Side-chain replacements in a nanobody against a bacterial hydrolase

An aspartate on a surface loop stood out in the chosen site on bacterial 2-amino-thiazoline-4-carboxylic acid hydrolase, its carboxylate surrounded by polar side chains of the starting nanobody. Nearby, helices presented arginines, tyrosines and further acidic residues. All structures and binding effects described here came from computation, and none was measured in a laboratory.

Target sequence: MDSTDVKNIPLFDEIKIQTKVILPILNALRAELGKEKADTLICNALRPHVRDVYHQIGERKSGTPHEKWEQVWDEVRPRIGENVERDFIKNDSNGREYNVKRCRFAEYFKELNEPELGTILMCDFDYYIAEIGDPIVELTRTQTIMEGADHCDFCYRFNKG

Starting nanobody sequence: EVQLVESGGGLVQAGGSLRLSCAASGSISNFDLSRWYRQAPGKQRELVASIRDDGKASYVDSVKGRFTISRDNAENTLYLQMNSLKPEDTAVYYCWDMARNLRIKFYWGQGTQVTVSS

Here is the predicted structure of the unmutated complex.
């Protein structure tokens, strides 16, 4: 049995387990290669992997790009649970806008002093999921709590097309 | 750090063709996703076409079959081939890139005008 067969692990628990393995390796690489080279190698390895994880979820869905995007979120959102707190501004057929005022993932990675790793493992997947809904689902997000902002500013436009 | 510069816009007769280019300056290694947007006077900016780093392209319905998005990795340049142009294609066209270094970053061009006369 591998981790892809376990469908009820909370995402926060999964990310913590991954991070506990990744960090000793990353720190060993930093000691050997210097921070810049080590961080670049880890980013180049992890980012396409994380993108593929979410794109594979989308490949199992059917329908229009918008319908696939919704179905991917239907699968992912329960695993996030109450760890992300959203204040909705707009939620209709033309778009979905909300602010995230608290993100326990961001608190975790900031406490580790590893917000860049947190961005790679967590925040970036919002864009990878949005790619599944392309060209109908368009995400704009200009700031994140992980990067030091006081909220994440999610703005989805649902294009006609 | 990175600057996107569009070119190839101009005035063209309906039924004609134009090829837009978007050259990236600075240290860009890879694009995960590239897009063309357009904005007509008095309207919201709208998505036109997207291309992924694996070459998959997508289009909004109003341009399917007429427009082709492509990328030349050797020249680090995004293209939009626009055929069978209509007056309703008149707009400022913007390129947009989602690029990768240590972090995902987003870049916008300043825009190029396309005017299609009837």
């Amino acid at each position: 049995m591998d981790s892809t067969d376990v469908k009820n692990i909370p995402l926060f628990d999964e990310i913590k387990i991954q991070t506990k393995v990744i960090l000793p390796i990353l720190n060993a690489l930093r000691a050997e290669l210097g921070k810049e080279k080590a961080d670049t190698l880890i980013c180049n390895a992890l980012r396409p992997h994380v993108r593929d994880v979410y794109h594979q979820i989308g490949e199992r869905k059917s329908g229009t790009p918008h319908e696939k995007w919704e179905q991917v979120w239907d699968e992912v959102r329960p695993r996030i649970g109450e760890n992300v707190e959203r204040d909705f501004i707009k939620n209709d057929s033309n778009g979905r806008e909300y602010n995230v005022k608290r993100c326990r993932f961001a608190e975790y990675f900031k406490e580790l002093n590893e917000p860049e790793l947190g961005t790679i493992l967590m925040c970036d997947f919002d864009y990878y999921i949005a790619e599944i809904g392309d060209p109908i689902v368009e995400l704009t997000r200009t700031q994140t709590i992980m990067e030091g902002a006081d909220h994440c500013d999610f703005c989805y436009r649902f294009n006609k097309g | 750090e990175v600057q996107l510069v569009e070119s190839g816009g101009g005035l063209v007769q309906a039924g004609g063709s134009l090829r837009l280019s978007c050259a990236a300056s600075g240290s860009i290694s890879n694009f995960d996703l590239s897009r063309w947007y357009r904005q007509a006077p008095g309207k919201q900016r709208e998505l036109v076409a997207s291309i992924r780093d694996d070459g998959k392209a997508s289009y909004v319905d109003s341009v399917k079959g007429r427009f082709t998005i492509s990328r030349d990795n050797a020249e680090n340049t995004l293209y939009l081939q626009m055929n069978s142009l209509k007056p309703e294609d008149t707009a400022v066209y913007y390129c947009w890139d989602m690029a990768r270094n240590l972090r995902i970053k987003f870049y916008w061009g300043q825009g190029t005008q396309v005017t299609v006369s009837s």

Residues are numbered sequentially along each chain, without an antibody numbering scheme. Each trial made one replacement in the parent sequence, meaning the best design up to that point.

Trial 1. With lysine in place of Arg100 in CDR3, the mutant honestly looked like a step backward in predicted binding. The arginine had rested against the target's Arg47 despite their shared positive charge, and the variant yielded no reliable pose. Flat guanidinium groups can stack in a way that lysine cannot copy, which may have mattered in this particular parent.

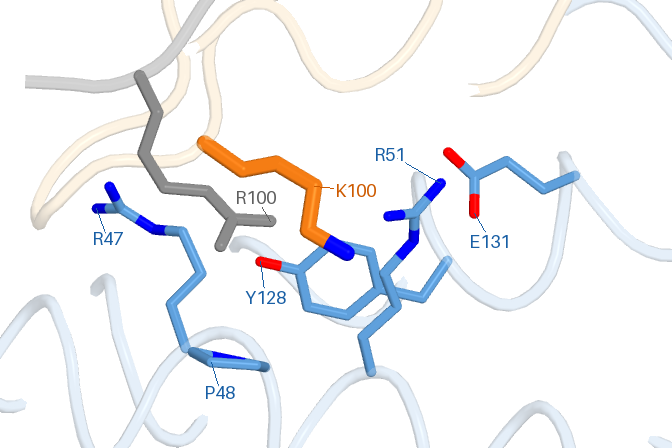
Lysine (orange) in place of Arg100 (gray), overlaid on the parent's pose, with target residues in blue, including Arg47, Pro48 and Arg51. Each close-up shows one of several predicted models, with close polar atoms joined by dashes; only those that persist from model to model count as bonds in the text.

Trial 2. Benchmarked against the parent sequence, the variant with leucine in place of Met98 ranked lower for predicted binding. This CDR3 methionine had lain against the target's Tyr127, whereas the leucine variant could not be placed with confidence. Both residues are hydrophobic, so the shorter, branched leucine perhaps lacked the reach or flexibility that the position needed.

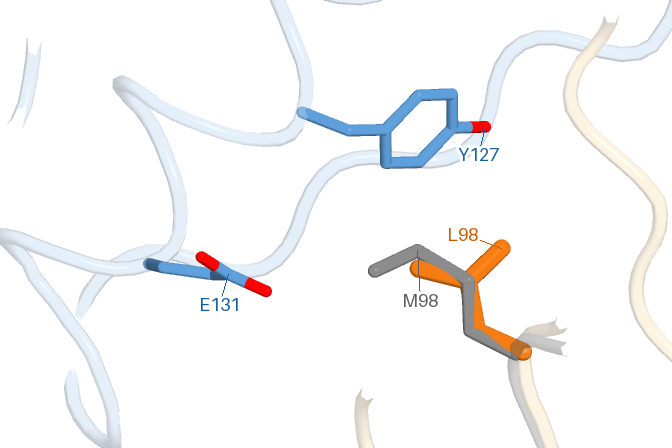
Leucine in place of Met98, overlaid on the parent's pose, with the target's Tyr127 and Glu131.

Trial 3. The variant with serine in place of Asn30 was predicted to bind about as well as the parent sequence. Neither side chain at this CDR1 position kept a steady contact with the target, so exchanging one small polar group for another probably left the interface alone. The asparagine stayed.

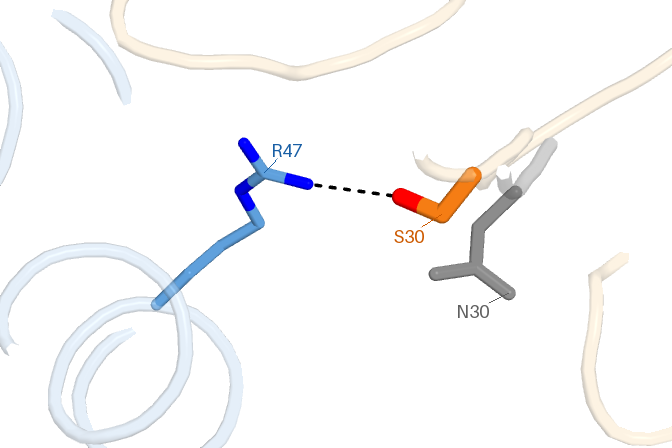
Serine in place of Asn30, with the target's Arg47.

Trial 4. Carrying glycine in place of Asn101, the nanobody outperformed the parent sequence in modelled binding. This CDR3 residue made a backbone hydrogen bond to the target's Arg47 both before and after, so the contacts did not explain the gain. Glycine allows backbone angles that strain other residues and may have eased the loop into position. It was carried forward.

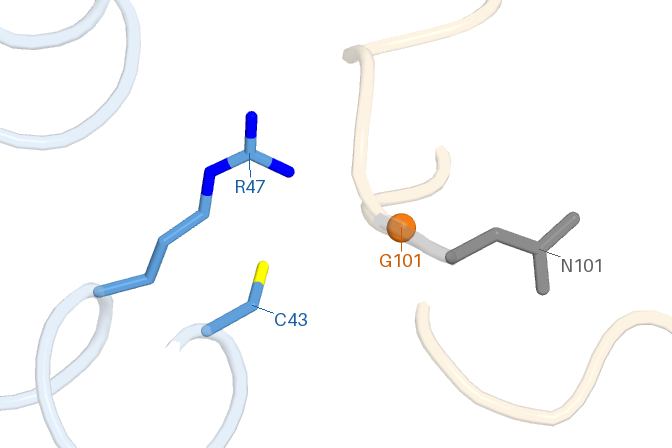
Glycine in place of Asn101, with the target's Cys43 and Arg47.

Trial 5. Judged against the parent sequence, serine in place of Asp53 diminished predicted binding. The CDR2 aspartate had formed a salt bridge with the target's Arg51, while serine held no lasting contact. The binder's Asp32 traded its backbone hydrogen bond to Arg51 for a salt bridge but also approached the like-charged target residue Glu131, which paired with the binder's Arg52. Meanwhile, the binder's Arg35 and Ser50 both lost their bonds to the target's loop aspartate, Asp134. Removing one charge thus appeared to unsettle a wider polar network.

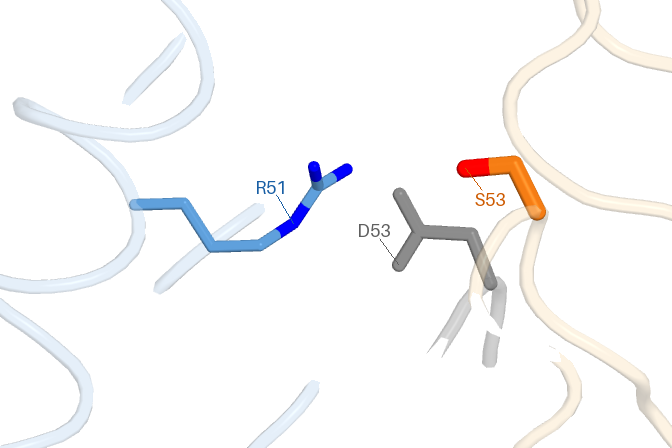
Serine in place of Asp53, with the target's Arg51.

Trial 6. The variant with glutamate in place of Leu102, set against the parent sequence, was a far weaker binder by prediction. The CDR3 leucine had leaned on the target's Asp39 and hydrogen-bonded through its backbone to the target's Arg47. No dependable pose emerged with glutamate, which probably both spoiled the nonpolar packing and brought a negative charge up against Asp39.

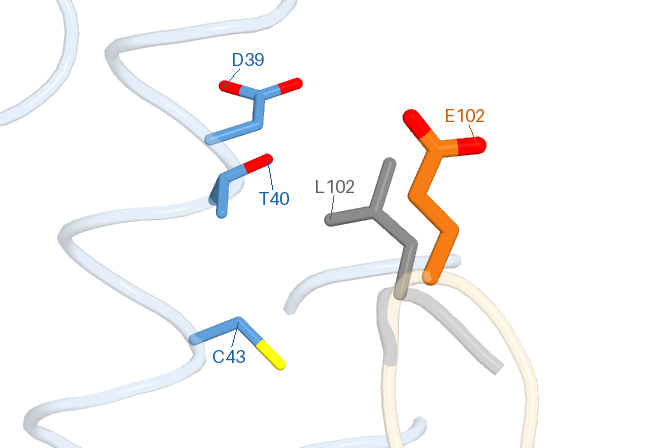
Glutamate in place of Leu102, overlaid on the parent's pose, with the target's Asp39, Thr40 and Cys43.

Trial 7. With phenylalanine in place of Arg35, the mutant looked like a large step backward in computed binding. The CDR1 arginine had made a salt bridge with the target's Asp134, and the variant's position on the target became uncertain. A phenyl ring offers neither charge nor hydrogen bonds, so it would likely have left that carboxylate covered but poorly satisfied.

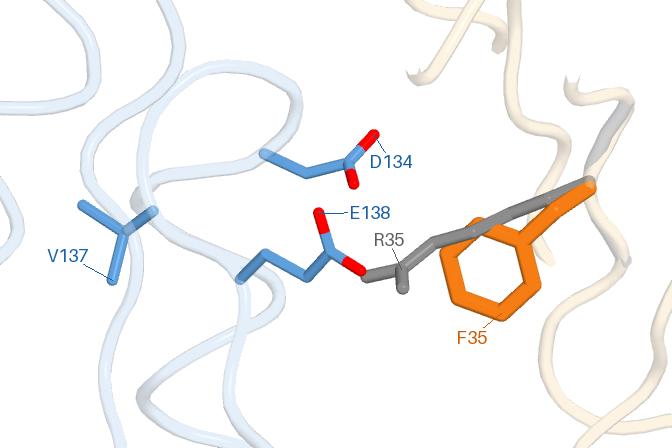
Phenylalanine in place of Arg35, overlaid on the parent's pose, with the target's Asp134, Val137 and Glu138.

Trial 8. Compared with the parent sequence, the variant with tyrosine in place of Ser50 ranked far lower for predicted binding. The CDR2 serine had hydrogen-bonded to the target's Asp134, but the variant found no convincing binding arrangement. Tyrosine also has a hydroxyl, though at the end of a bulky ring that probably overshot the aspartate and crowded its loop.

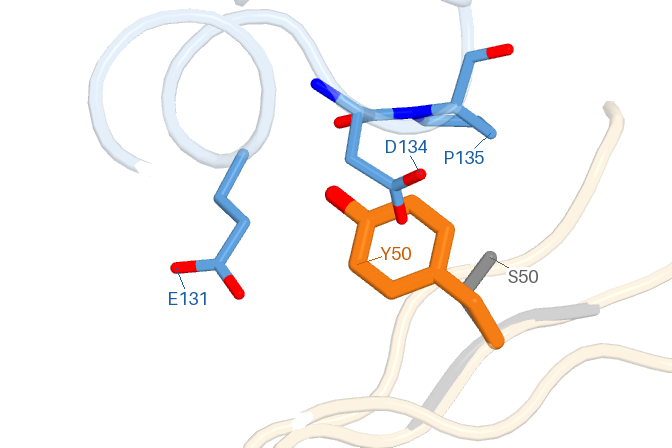
Tyrosine in place of Ser50, overlaid on the parent's pose, with the target's Glu131, Asp134 and Pro135.

Trial 9. The variant with arginine in place of Lys56 was expected to bind far worse than the parent sequence. The CDR2 lysine had no persistent target contact, and the replacement preserved its charge, yet the modelled complex became unreliable. The contacts offered no explanation for this loss.

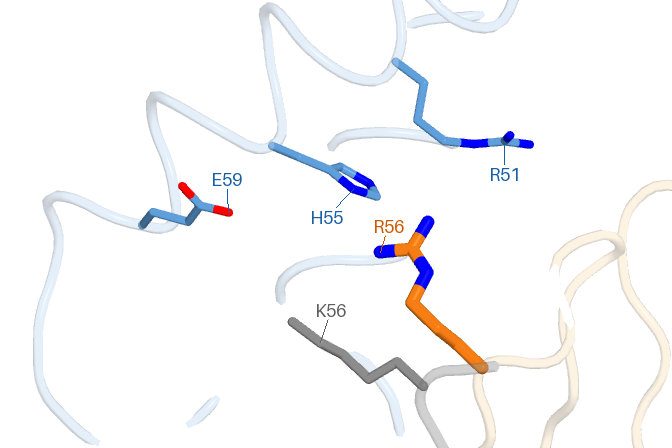
Arginine in place of Lys56, with the target's Arg51, His55 and Glu59.

Trial 10. Carrying glutamate in place of Arg103, the nanobody fell far short of the parent sequence in predicted binding. In this parent the CDR3 arginine only grazed the target's Arg47 and Glu147, although it had formed a salt bridge with Glu147 in the starting design. The variant gave no trustworthy pose, possibly because the new carboxylate was repelled by Glu147.

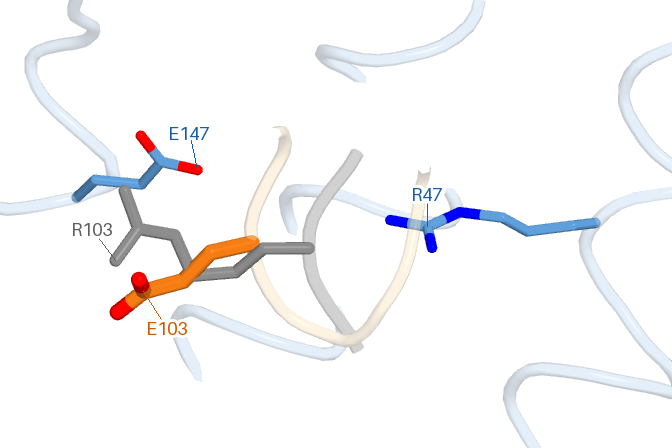
Glutamate in place of Arg103, with the target's Arg47 and Glu147.

Trial 11. Judged against the parent sequence, tryptophan in place of Arg35 sharply reduced modelled binding. Again the CDR1 salt bridge to the target's Asp134 was removed, and again the complex could not be modelled with confidence. Tryptophan can donate a hydrogen bond but is bulky and uncharged. Together with phenylalanine, it suggested that an aromatic ring could not substitute for a flexible cation here.

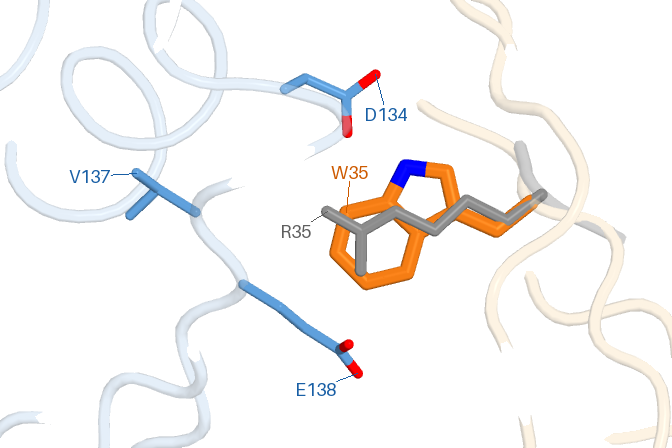
Tryptophan in place of Arg35, overlaid on the parent's pose, with the target's Asp134, Val137 and Glu138.

Trial 12. The variant with glycine in place of Ser58, set against the parent sequence, was a much stronger binder by prediction. The CDR2 serine had hydrogen-bonded to the target's Asp134 and sat against its Pro135, whereas glycine merely brushed Pro135. Elsewhere, the binder's Leu33 settled against Asp134, its framework Leu47 met the target's Glu138, and its Asp32 gained a salt bridge with the target's Arg51. Removing the side chain may have allowed a closer fit worth more than the lost hydrogen bond. This glycine was also kept.

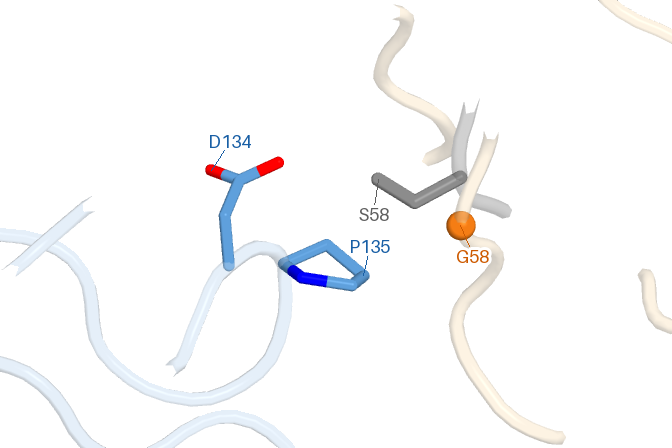
Glycine in place of Ser58, with the target's Asp134 and Pro135.

Trial 13. With arginine in place of Met98, the mutant looked like an improvement in predicted binding. In CDR3, the methionine had nestled against the target's Tyr127 and Glu131. Arginine formed a salt bridge with Glu131, although it also lay near the target's positive Arg51, and the binder's Arg100 and Ile104 gained packing against the target's Arg47. The binder gave up the salt bridge from Asp32 to Arg51, the contact of Leu33 with Asp134, and a hydrogen bond from Lys64 to the backbone of the target's Gly161. Given the earlier leucine result, the position seemed to reward reach, especially with a charge complementary to Glu131. Arg98 joined the parent sequence.

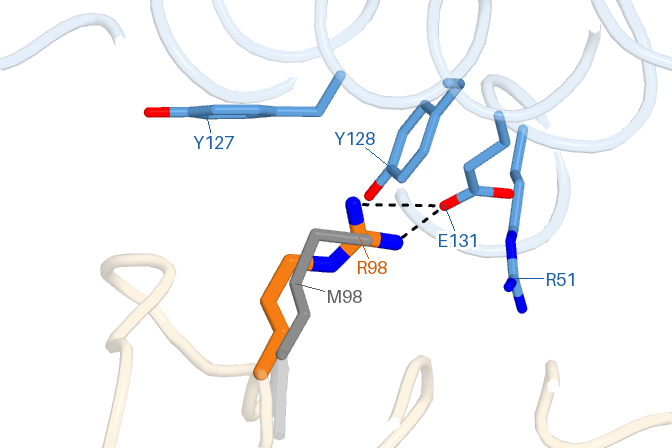
Arginine in place of Met98, with the target's Arg51, Tyr127, Tyr128 and Glu131.

Trial 14. Benchmarked against the parent sequence, the variant with tyrosine in place of Arg103 ranked about equally for predicted binding. In this parent, the CDR3 arginine lay against the target's Glu147 in a salt bridge. Tyrosine instead touched and hydrogen-bonded to the target's Glu116, while the binder's Leu102 lost its packing on the target's Asp39 and Cys43. Positive charge therefore seemed dispensable here, even though negative charge had fared badly. The arginine was retained.

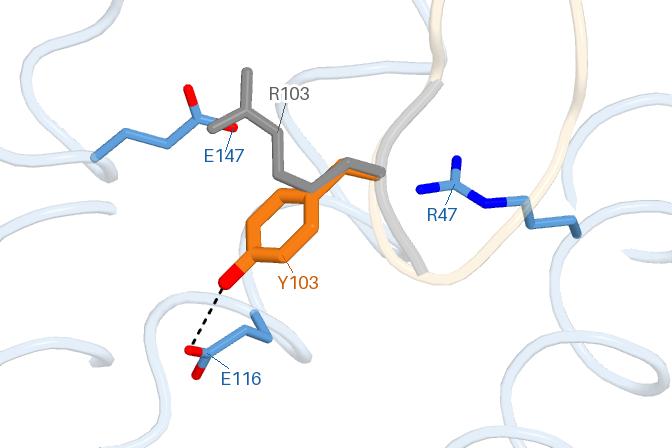
Tyrosine in place of Arg103, with the target's Arg47, Glu116 and Glu147.

Trial 15. The variant with lysine in place of Arg100, now made in the updated parent sequence, was predicted to bind about as well as that parent. Lysine only skimmed the target's Arg47, where arginine had rested, and the binder's Arg103 lost its packing on the target's Glu147. The same replacement had been unfavorable in the first trial, so the intervening changes may have made the interface less reliant on this side chain. It was not adopted.

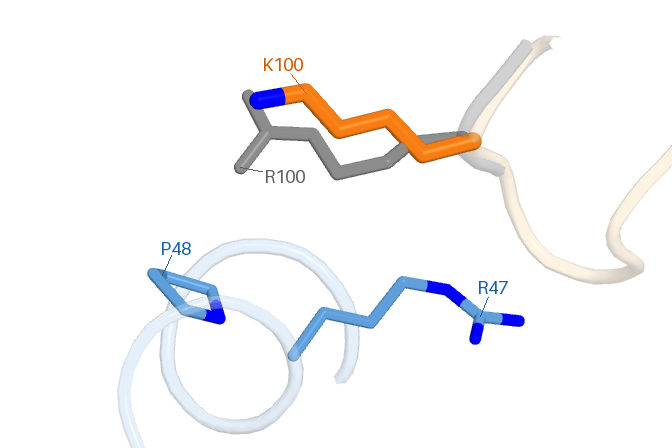
Lysine in place of Arg100, with the target's Arg47 and Pro48.

Trial 16. Carrying tryptophan in place of Arg100, the nanobody roughly matched the parent sequence in computed binding. The indole kept the contact with the target's Arg47 and also reached its Asn44, but the binder's Arg103 again stopped packing against the target's Glu147. An aromatic ring can pair well with an arginine, yet here the gain and loss may have cancelled. The parent was unchanged.

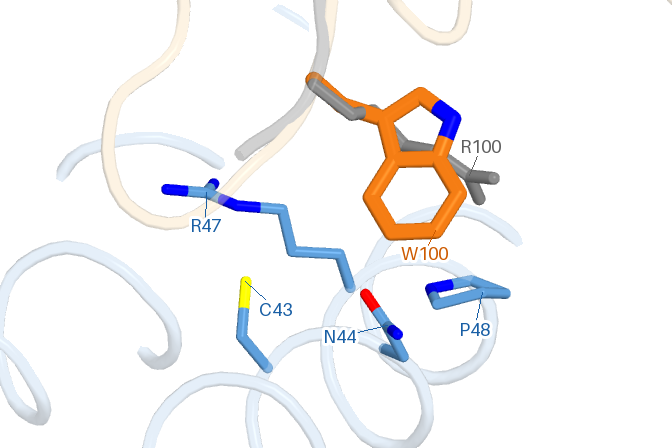
Tryptophan in place of Arg100, with the target's Cys43, Asn44, Arg47 and Pro48.

Trial 17. Judged against the parent sequence, aspartate in place of Asn30 made no appreciable change to predicted binding. Neither residue engaged the target steadily, and although the binder's Arg100 lost its packing on the target's Arg47, this carried no evident cost. As with serine, this CDR1 position seemed to tolerate a small polar replacement, and the asparagine remained.

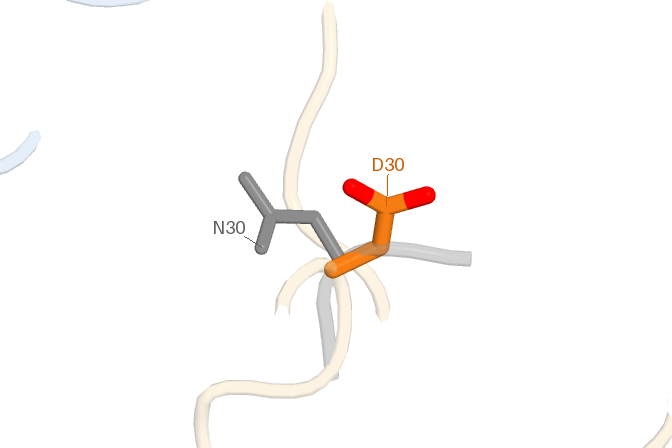
Aspartate in place of Asn30, with no target residue close enough to be drawn.

The best design came from trial 13 and combined glycine in place of Ser58, arginine in place of Met98 and glycine in place of Asn101. It was predicted to bind far better than the starting nanobody, with a confidently modelled interface.

Final nanobody sequence: EVQLVESGGGLVQAGGSLRLSCAASGSISNFDLSRWYRQAPGKQRELVASIRDDGKAGYVDSVKGRFTISRDNAENTLYLQMNSLKPEDTAVYYCWDRARGLRIKFYWGQGTQVTVSS

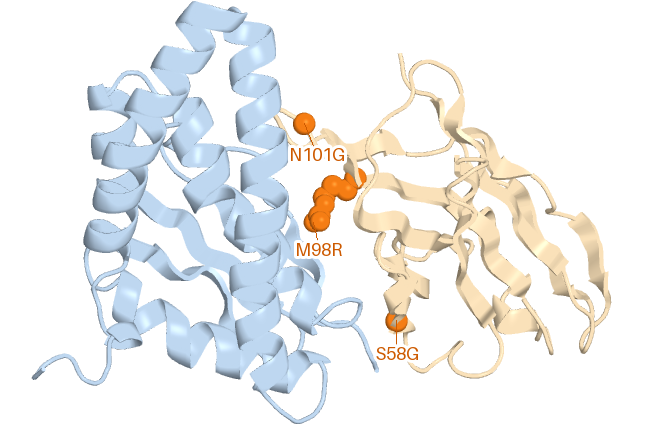
The final complex, with the target in pale blue, the binder in pale orange and the side chains that differ from the start as orange spheres.

For this target, the predictions favored a snug polar fit around its Asp134, with arginine at binder position 35, a small hydroxyl at 50 and glycine at 58. They also favored complementary charges along its helices, with the binder's Asp53 facing Arg51 and the binder's Arg98 reaching Glu131. In CDR3, they preferred glycine at 101, whose backbone bonded to the target's Arg47, and nonpolar leucine at 102 against the target's Asp39 and Cys43. Other modelled contacts were never tested by replacement, notably the binder's Ile104 and Phe106 on the target's Tyr127, and its framework Tyr37 and Leu47 along the target's Pro135 and Glu138.

Binder position 30 accepted small polar residues, and in the final background position 100 accepted lysine or tryptophan and position 103 accepted tyrosine. The predictions argued against aromatic bulk at 35 or 50, glutamate at 102 or 103, leucine at 98, loss of the acid at 53 and, for reasons the contacts left unclear, arginine at 56.